# A nanobody against a PqqD family protein

The starting design is a 116-residue nanobody, set mainly by its CDR2 loop against a PqqD family protein from Bacillota. All structures and outcomes here come from prediction, and none has been measured.

Target sequence: MRLKDNLVLRKVAGQFVIVPVGKRVQEIPNTVYISSSAAFLWDYMKENEFTEEILTDKIMEHYTGVTRETVQEDIRQFLDVLRKNRILEKEPGESEPEGGTVRVVIRK

Starting nanobody: EVKLVESGGGLVQPGGSLRLSCAASGSISRFYEMGWYRQTPGKQRDLVADITGLFIINYGDSVKGRFTISRDNTKNTVYLQMNSLKPEDTAVYYCYGYDSGSKEYWGQGTQVTVSS

Co-folded model of the target and the binder:
């Protein structure tokens, strides 16, 4: 997996925000807010190809008090949010998801 | 038995800052989602901010750019840094947590008053 180009992470008033620039402005209509833990992963992801396992390993190496199973689930959910917001490069044979902000709602 | 306890509310002048804290007691299991709602008399609770898992954050439109939610990775504890406070932010702020068993937990609330 790889991030699309023309995406910047900005820290504005203490908030981490993925901001489209250039050609991405018309493709990605909404900003995505992420935690400081996600910002840590972004610094790696912007320069490298990655997998769920690679990102899980980086969290486990940098943070304490979390289980690998919890981190794996959270990484899968994080990547799914990035994919649905058109932030990830398509894998061969994939279609672009429909646009818009995807909010994860756990409640029923 | 799980309890959520808010702290850090109070009176502040417009343009000021407050930091709210919410800690869970009793259970050591992780809440999947934690966050803050606020309520003024006669109105429904409005989302202020939430964090789901370790990475995903949502903010209410009226607080974007002014409030920051964060979570302690080792505890069921959530924080709300509130900057550039306005009189319109006056409300009771409720912490909430949502477990994987579809059960919601709510704190008793803490009053935030923004007034000159």
């Amino acid at each position: 997996m790889r991030l699309k180009d023309n995406l910047v992470l900005r820290k504005v008033a203490g908030q981490f925000v993925i901001v489209p620039v250039g050609k991405r402005v018309q493709e990605i209509p909404n900003t995505v807010y992420i935690s400081s833990s996600a910002a840590f992963l972004w610094d790696y992801m912007k320069e490298n190809e990655f997998t769920e396992e690679i990102l899980t390993d980086k969290i486990m190496e940098h943070y304490t008090g979390v289980t690998r199973e919890t981190v794996q689930e959270d990484i899968r959910q994080f990547l799914d949010v990035l994919r649905k917001n058109r932030i990830l490069e398509k894998e061969p044979g994939e279609s672009e998801p429909e646009g818009g902000t995807v909010r994860v709602v756990i409640r029923k | 038995e799980v309890k959520l306890v808010e702290s850090g509310g109070g009176l502040v002048q417009p343009g000021g800052s407050l930091r709210l804290s919410c800690a869970a007691s009793g259970s050591i299991s992780r809440f999947y989602e934690m966050g803050w709602y606020r309520q003024t008399p006669g109105k429904q609770r409005d989302l202020v901010a939430d964090i789901t898992g370790l990475f995903i954050i949502n903010y209410g439109d009226s607080v974007k750019g002014r409030f920051t939610i964060s979570r302690d990775n080792t505890k069921n504890t959530v924080y709300l840094q509130m900057n550039s406070l306005k009189p319109e932010d006056t409300a009771v702020y409720y912490c909430y947590g949502y477990d994987s068993g579809s059960k919601e937990y709510w704190g008793q609330g803490t009053q935030v008053t923004v007034s000159s």

Numbering runs sequentially along each chain, without an antibody scheme. In CDR2, binder F55 lies among target S37, A38, L41, I59, D74, I75 and F78, and its backbone hydrogen-bonds to that of target S35. Binder I56 touches target Q77, F78 and V81, while binder I57 and Y59 lie along target Y33. The backbones of framework residues G65 and F67 hydrogen-bond to target Q15. Farther out, binder R30 forms a salt bridge with target D74, and binder E104 forms one with target R107, in the C-terminal tail.

Each trial mutates the current lead, initially this design, and is compared with it.

## CDR2 and its neighbors

Trial 1, G53Y+F55N+Y59S, underperforms by a wide margin in silico. The variant cannot be placed reliably on the target, so only the old contacts offer clues. Asparagine is a small, polar substitute for binder F55 in a largely hydrophobic pocket, and serine removes the ring lying against target Q15 and Y33. Any of the three mutations could be responsible.

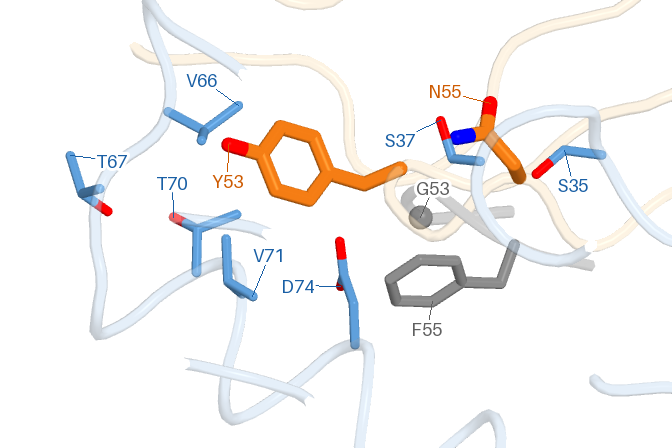
Binder F55N and G53Y laid onto the earlier pose near target S35, S37 and D74, with old side chains gray, new ones orange and target residues blue. Dashes in these pictures mark polar contacts in a single prediction; only those that persist from model to model count as bonds in the text.

Trial 2, Y59L+Y96I, comes out far behind in the prediction, with no dependable binding mode. Binder Y96, in CDR3, only grazes target R107, whereas Y59 rests on target Q15 and Y33. That makes Y59L the more obvious suspect, although Y96 could also support the nanobody's own fold.

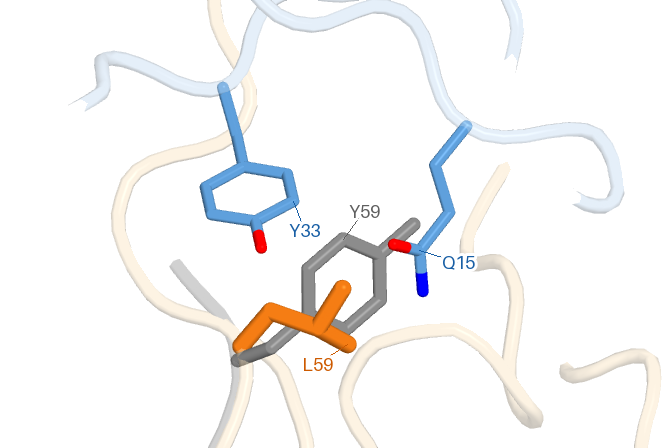
Binder Y59L laid onto the earlier pose beside target Q15 and Y33.

Trial 3, E33I+L54Y, runs about level with the current lead in silico and is not kept. Binder position 54 hydrogen-bonds to target S35 and D74 through its backbone, and tyrosine preserves this while also touching target V66 and D74. In CDR1, position 33 only brushes the target's tail with either side chain.

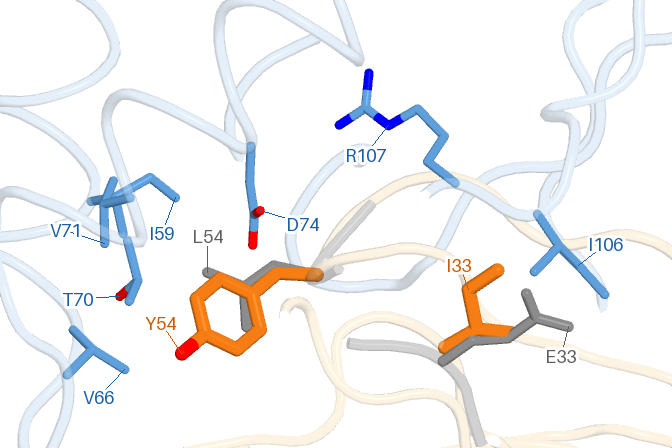
Binder L54Y and E33I with target V66, D74, I106 and R107.

With I51P+F55V, trial 4 falls far behind in the prediction and yields no trustworthy pose. Valine is hydrophobic but probably too short to fill the space of binder F55. Binder I51 hardly meets target S35, yet a proline there could distort the start of CDR2.

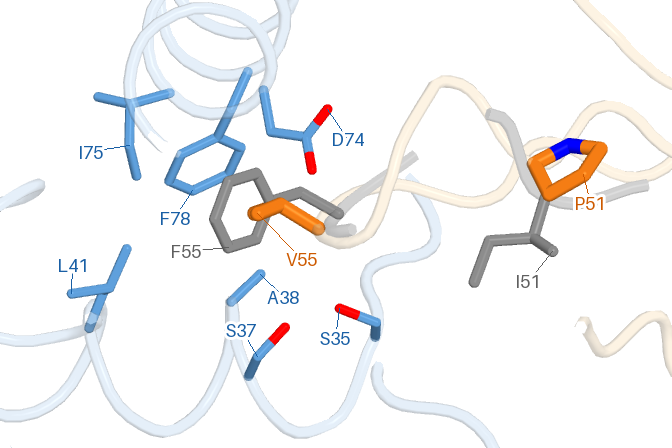
Binder F55V and I51P with target S35, A38, L41 and F78.

## The target's tail and strands

Trial 5, E33I+T52R, outperforms the starting design in silico and becomes the current lead. Binder I33 now settles against target I106, a better chemical match than glutamate for that hydrophobic side chain. Binder position 52 trades its contact with I106 for an arginine hydrogen bond to the backbone of target V104. Binder Y32, N58 and Y98 each lose some contact with the tail. E33I brought no net gain alongside L54Y, so its effect may depend on its partner.

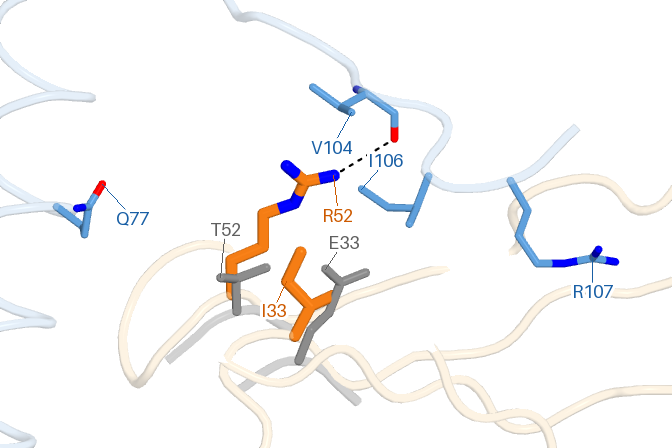
Binder T52R and E33I with target V104, I106 and R107.

In trial 6, N58D+Y59K underperforms heavily in silico. The new contacts look attractive: binder D58 forms a salt bridge with target R103, and K59 hydrogen-bonds to target Q15 while still touching Y33. However, binder G65 and F67 lose their backbone bonds to Q15, and binder I69 picks one up. This suggests that the framework sits differently without the tyrosine, at a cost the new bonds do not repay.

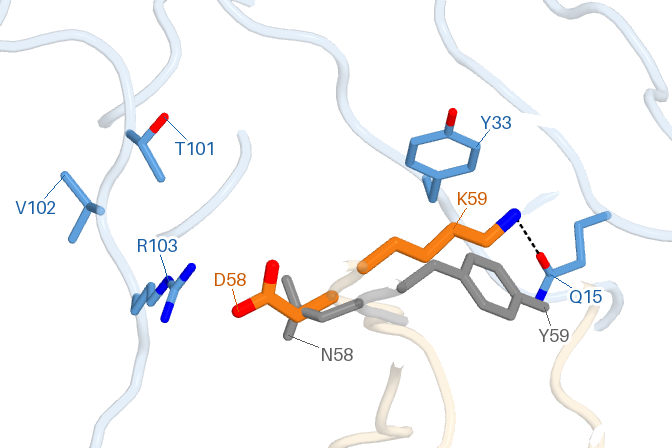
Binder Y59K and N58D with target Q15, Y33 and R103.

## The acidic helix face

Trial 7, R30Y+I51L, comes out behind in the prediction. Tyrosine at binder position 30 still lies against target T70, but the salt bridge to target D74 becomes a hydrogen bond. Position 51 makes no lasting target contact before or after. Losing a positive charge beside this acidic helix is a plausible cause, though I51L could act within the nanobody.

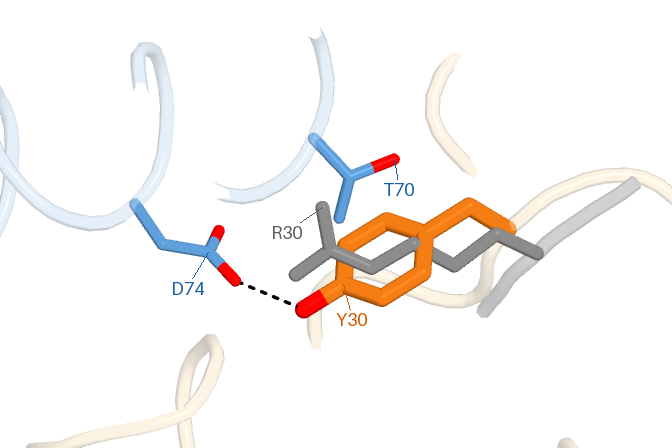
Binder R30Y beside target T70 and D74.

Trial 8, Y32K+R52T+S100R, comes out ahead in the prediction, and all three mutations carry forward. Binder S100, in CDR3, had no stable contact; the arginine reaches target T70 and forms salt bridges with target E73 and D74. It appears to take over from binder R30, which loses T70 and D74. Binder K32 is as peripheral as the tyrosine was, just skimming target E73, and the restored T52 rests against target V104. R100 is the likeliest source of the gain, though it is not tested alone.

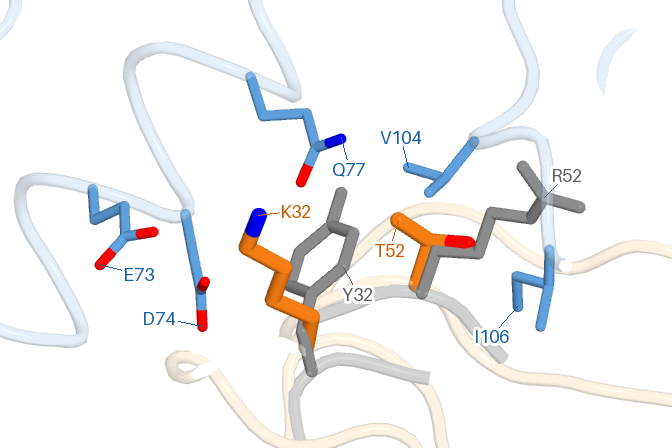
Binder R52T and Y32K with target E73, D74, Q77 and V104.

Trial 9, Y59F+Y96L+R100N, underperforms the current lead in silico. Binder N100 gives up the arginine's hold on the helix, although K32 now pairs with target D74. Binder L96 loses a faint contact with target I106. F59 keeps a ring against target Q15 and Y33, yet the bonds from binder G65 and F67 to Q15 disappear again, hinting that the tyrosine's hydroxyl helps organize this edge.

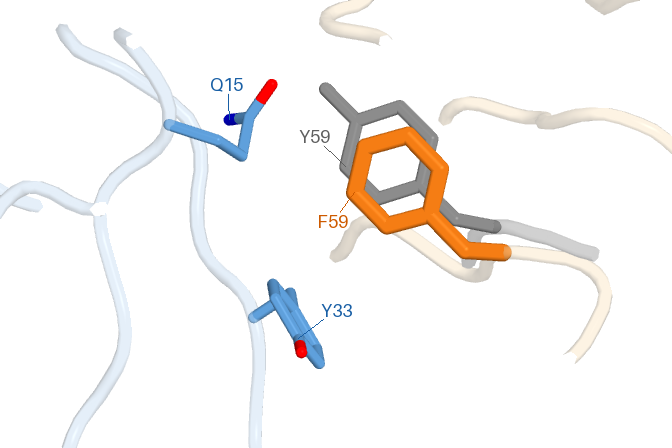
Binder Y59F beside target Q15 and Y33.

## The middle of CDR2

For trial 10, I56M+Y59R, the prediction puts the variant far behind. Binder M56 touches target F78 and V81 just as isoleucine did, so its contacts explain little. Binder R59 hydrogen-bonds to target Y33 but leaves Q15. The framework also loosens: binder K64 loses target Y33, and binder G65 and F67 lose their bonds to Q15.

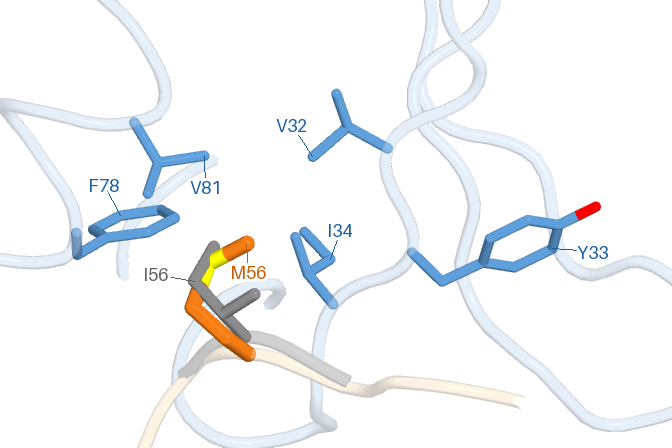
Binder I56M with target Y33, I34, F78 and V81.

Trial 11, I56P+Y98V, underperforms severely in silico, and its placement is uncertain. Proline removes a backbone NH and restricts the loop right beside binder F55, which could disturb the fit against target F78 and V81. In CDR3, valine replaces a ring that lay on target I106. The two effects cannot be separated.

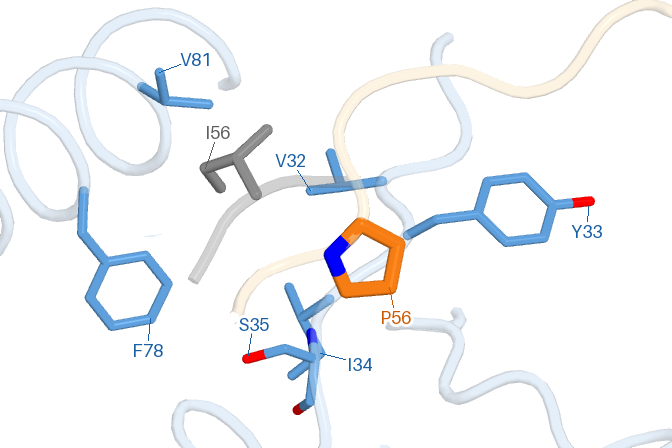
Binder I56P laid onto the earlier pose near target I34, F78 and V81.

L54K+F55G, in trial 12, also comes out far behind in the prediction, without a credible pose. Glycine leaves no side chain for the pocket and makes the loop more flexible. Lysine replaces a leucine that touched target V66, but since position 54 accepted tyrosine, the missing F55 ring seems the stronger explanation.

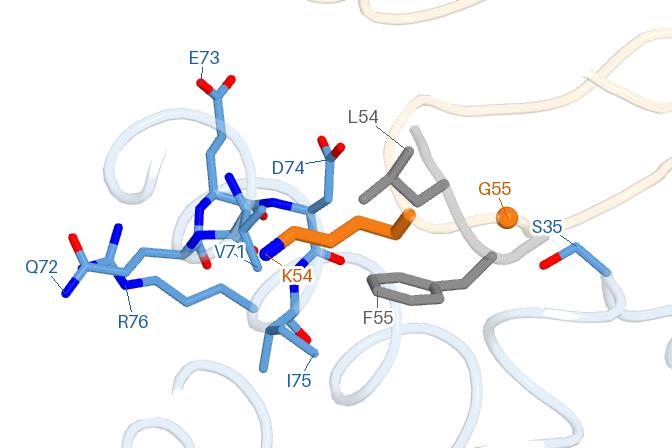
Binder F55G and L54K laid onto the earlier pose near target S35, D74 and I75.

Trial 13, L54V+F55L+Y59Q, greatly underperforms in silico. Again no binding mode is well supported. Leucine keeps binder position 55 hydrophobic but lacks phenylalanine's broad, flat surface. With Y59 and L54 changed too, this is not a clean test of leucine in the pocket.

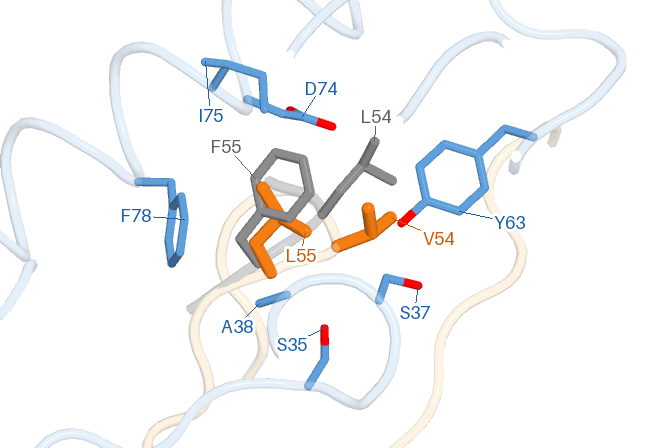
Binder F55L and L54V with target S35, A38, D74 and F78.

## The surrounding loops and the pocket

Trial 14, S29D+Y98H, outperforms the current lead in silico and replaces it. Binder S29, in CDR1, hydrogen-bonded to the backbone of target G65. The aspartate instead lies against target V66 and T70 and hydrogen-bonds to T70 and to both the backbone and side chain of target T67. A carboxylate suits these hydroxyl and amide donors where the loop enters a helix. Binder N73 takes up a bond to the backbone of target G65, and H98 keeps the contact with target I106. The contacts point toward S29D, but the gain belongs to the pair.

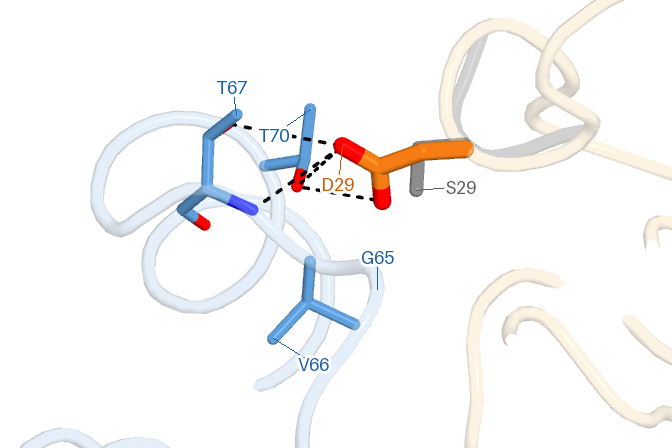
Binder S29D with target G65, V66, T67 and T70.

In trial 15, I33Y+I56M+R100H comes out a long way behind in the prediction. Binder H100, shorter than arginine and mostly uncharged, loses the salt bridges and only grazes target E73. Binder Y33 moves from target V104 and I106 to R107, and binder D29 loses hydrogen bonds to target T67 and T70. M56 keeps its contacts and adds target I34. Several outer contacts weaken together, which may account for the size of the drop.

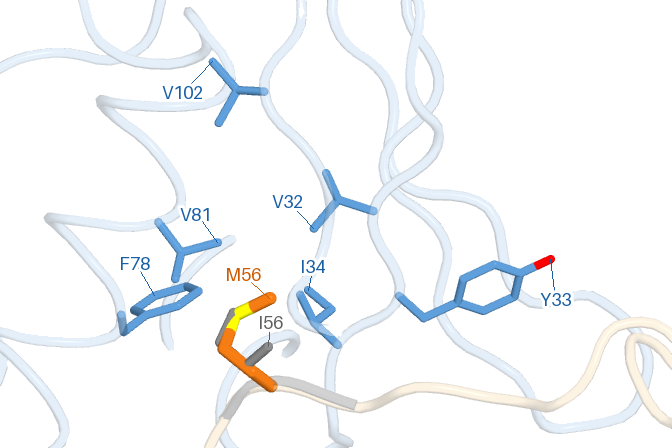
Binder I56M with target I34, F78, V81 and V102.

Trial 16, F55V+H98I, underperforms sharply in silico. Binder V55 retains the backbone bond with target S35 and touches target A38 and F78, but no longer reaches S37, L41, I59, D74 or I75. Binder I98 still meets target I106, and binder Y37 gains a bond to that residue's backbone. An underfilled pocket is the likeliest reading, consistent with every smaller residue tried at position 55.

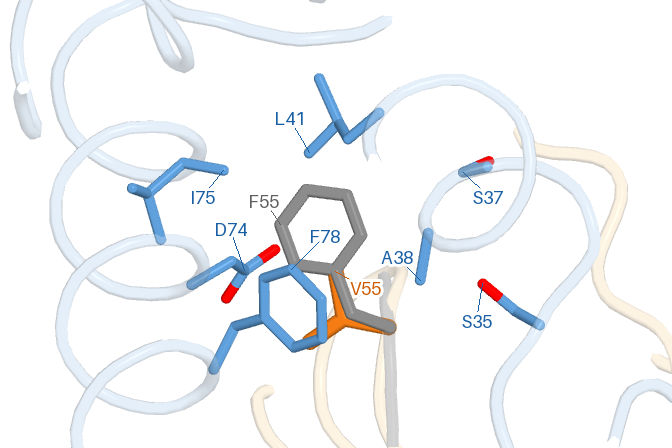
Binder F55V with target S35, A38, L41, I75 and F78.

With T52I+Y59A, trial 17 comes out behind in the prediction. Binder I52 touches target V104 as threonine did. Binder A59 no longer holds target Q15 or Y33, and binder G65 and F67 again lose their bonds to Q15, while binder I57 and T68 move into contact with it. The contacts do not explain why this loss is smaller than in the lysine and arginine variants.

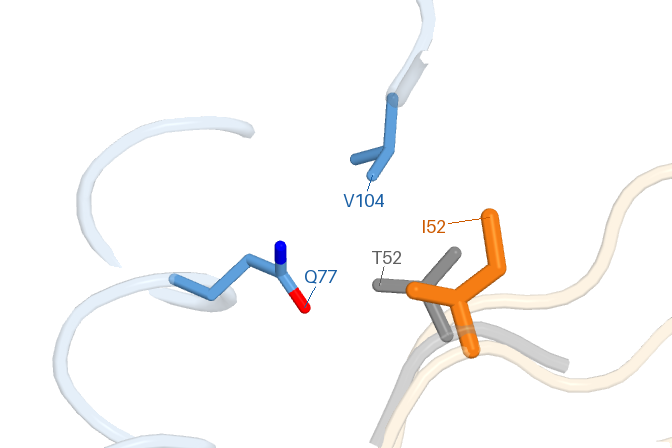
Binder T52I with target Q77 and V104.

## What this target wants from a binder

The best design is the lead from trial 14, carrying S29D+Y32K+E33I+Y98H+S100R. It comes out far ahead of the start in the prediction, with a confidently modelled interface.

Final nanobody: EVKLVESGGGLVQPGGSLRLSCAASGSIDRFKIMGWYRQTPGKQRDLVADITGLFIINYGDSVKGRFTISRDNTKNTVYLQMNSLKPEDTAVYYCYGHDRGSKEYWGQGTQVTVSS

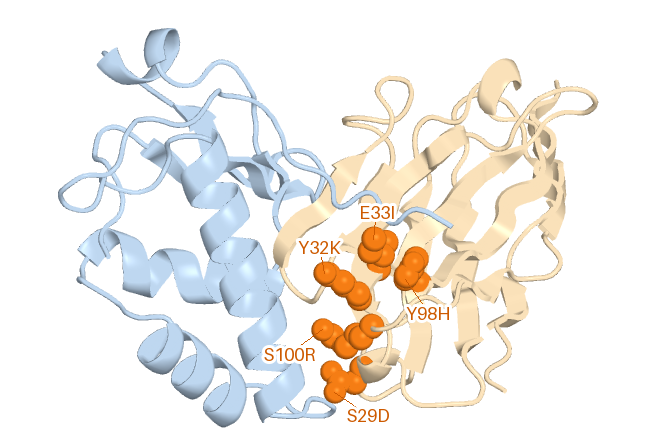
The final complex, with the target pale blue, the binder pale orange and side chains that differ from the start as orange spheres.

The predictions favor keeping the CDR2 core. Binder position 55 calls for a large hydrophobic ring, phenylalanine here, in the pocket lined by target A38, L41, I59, I75 and F78. Beside it, binder I56 covers target F78 and V81, and the backbones of binder residues 54, 55 and 57 bond to target S35, D74 and Y33. Tyrosine is favored at binder position 59: every modelled replacement with a reliable pose loses the bonds from binder G65 and F67 to target Q15.

Around that core, the predictions favor an arginine facing target E73 and D74, supplied by binder R100, and a hydrogen-bond acceptor such as binder D29 facing target T67 and T70. Binder I33 gives target V104 and I106 a compact hydrophobic partner, with T52 and H98 alongside.

The changes to avoid, on these predictions, are a smaller residue at binder position 55, replacement of Y59, proline in CDR2 and loss of the arginine facing the acidic helix. Methionine at position 56 also appears only in variants that fall far behind. Because every trial combines mutations, these preferences are inferences from recurring patterns, and whether any of the designs binds remains untested.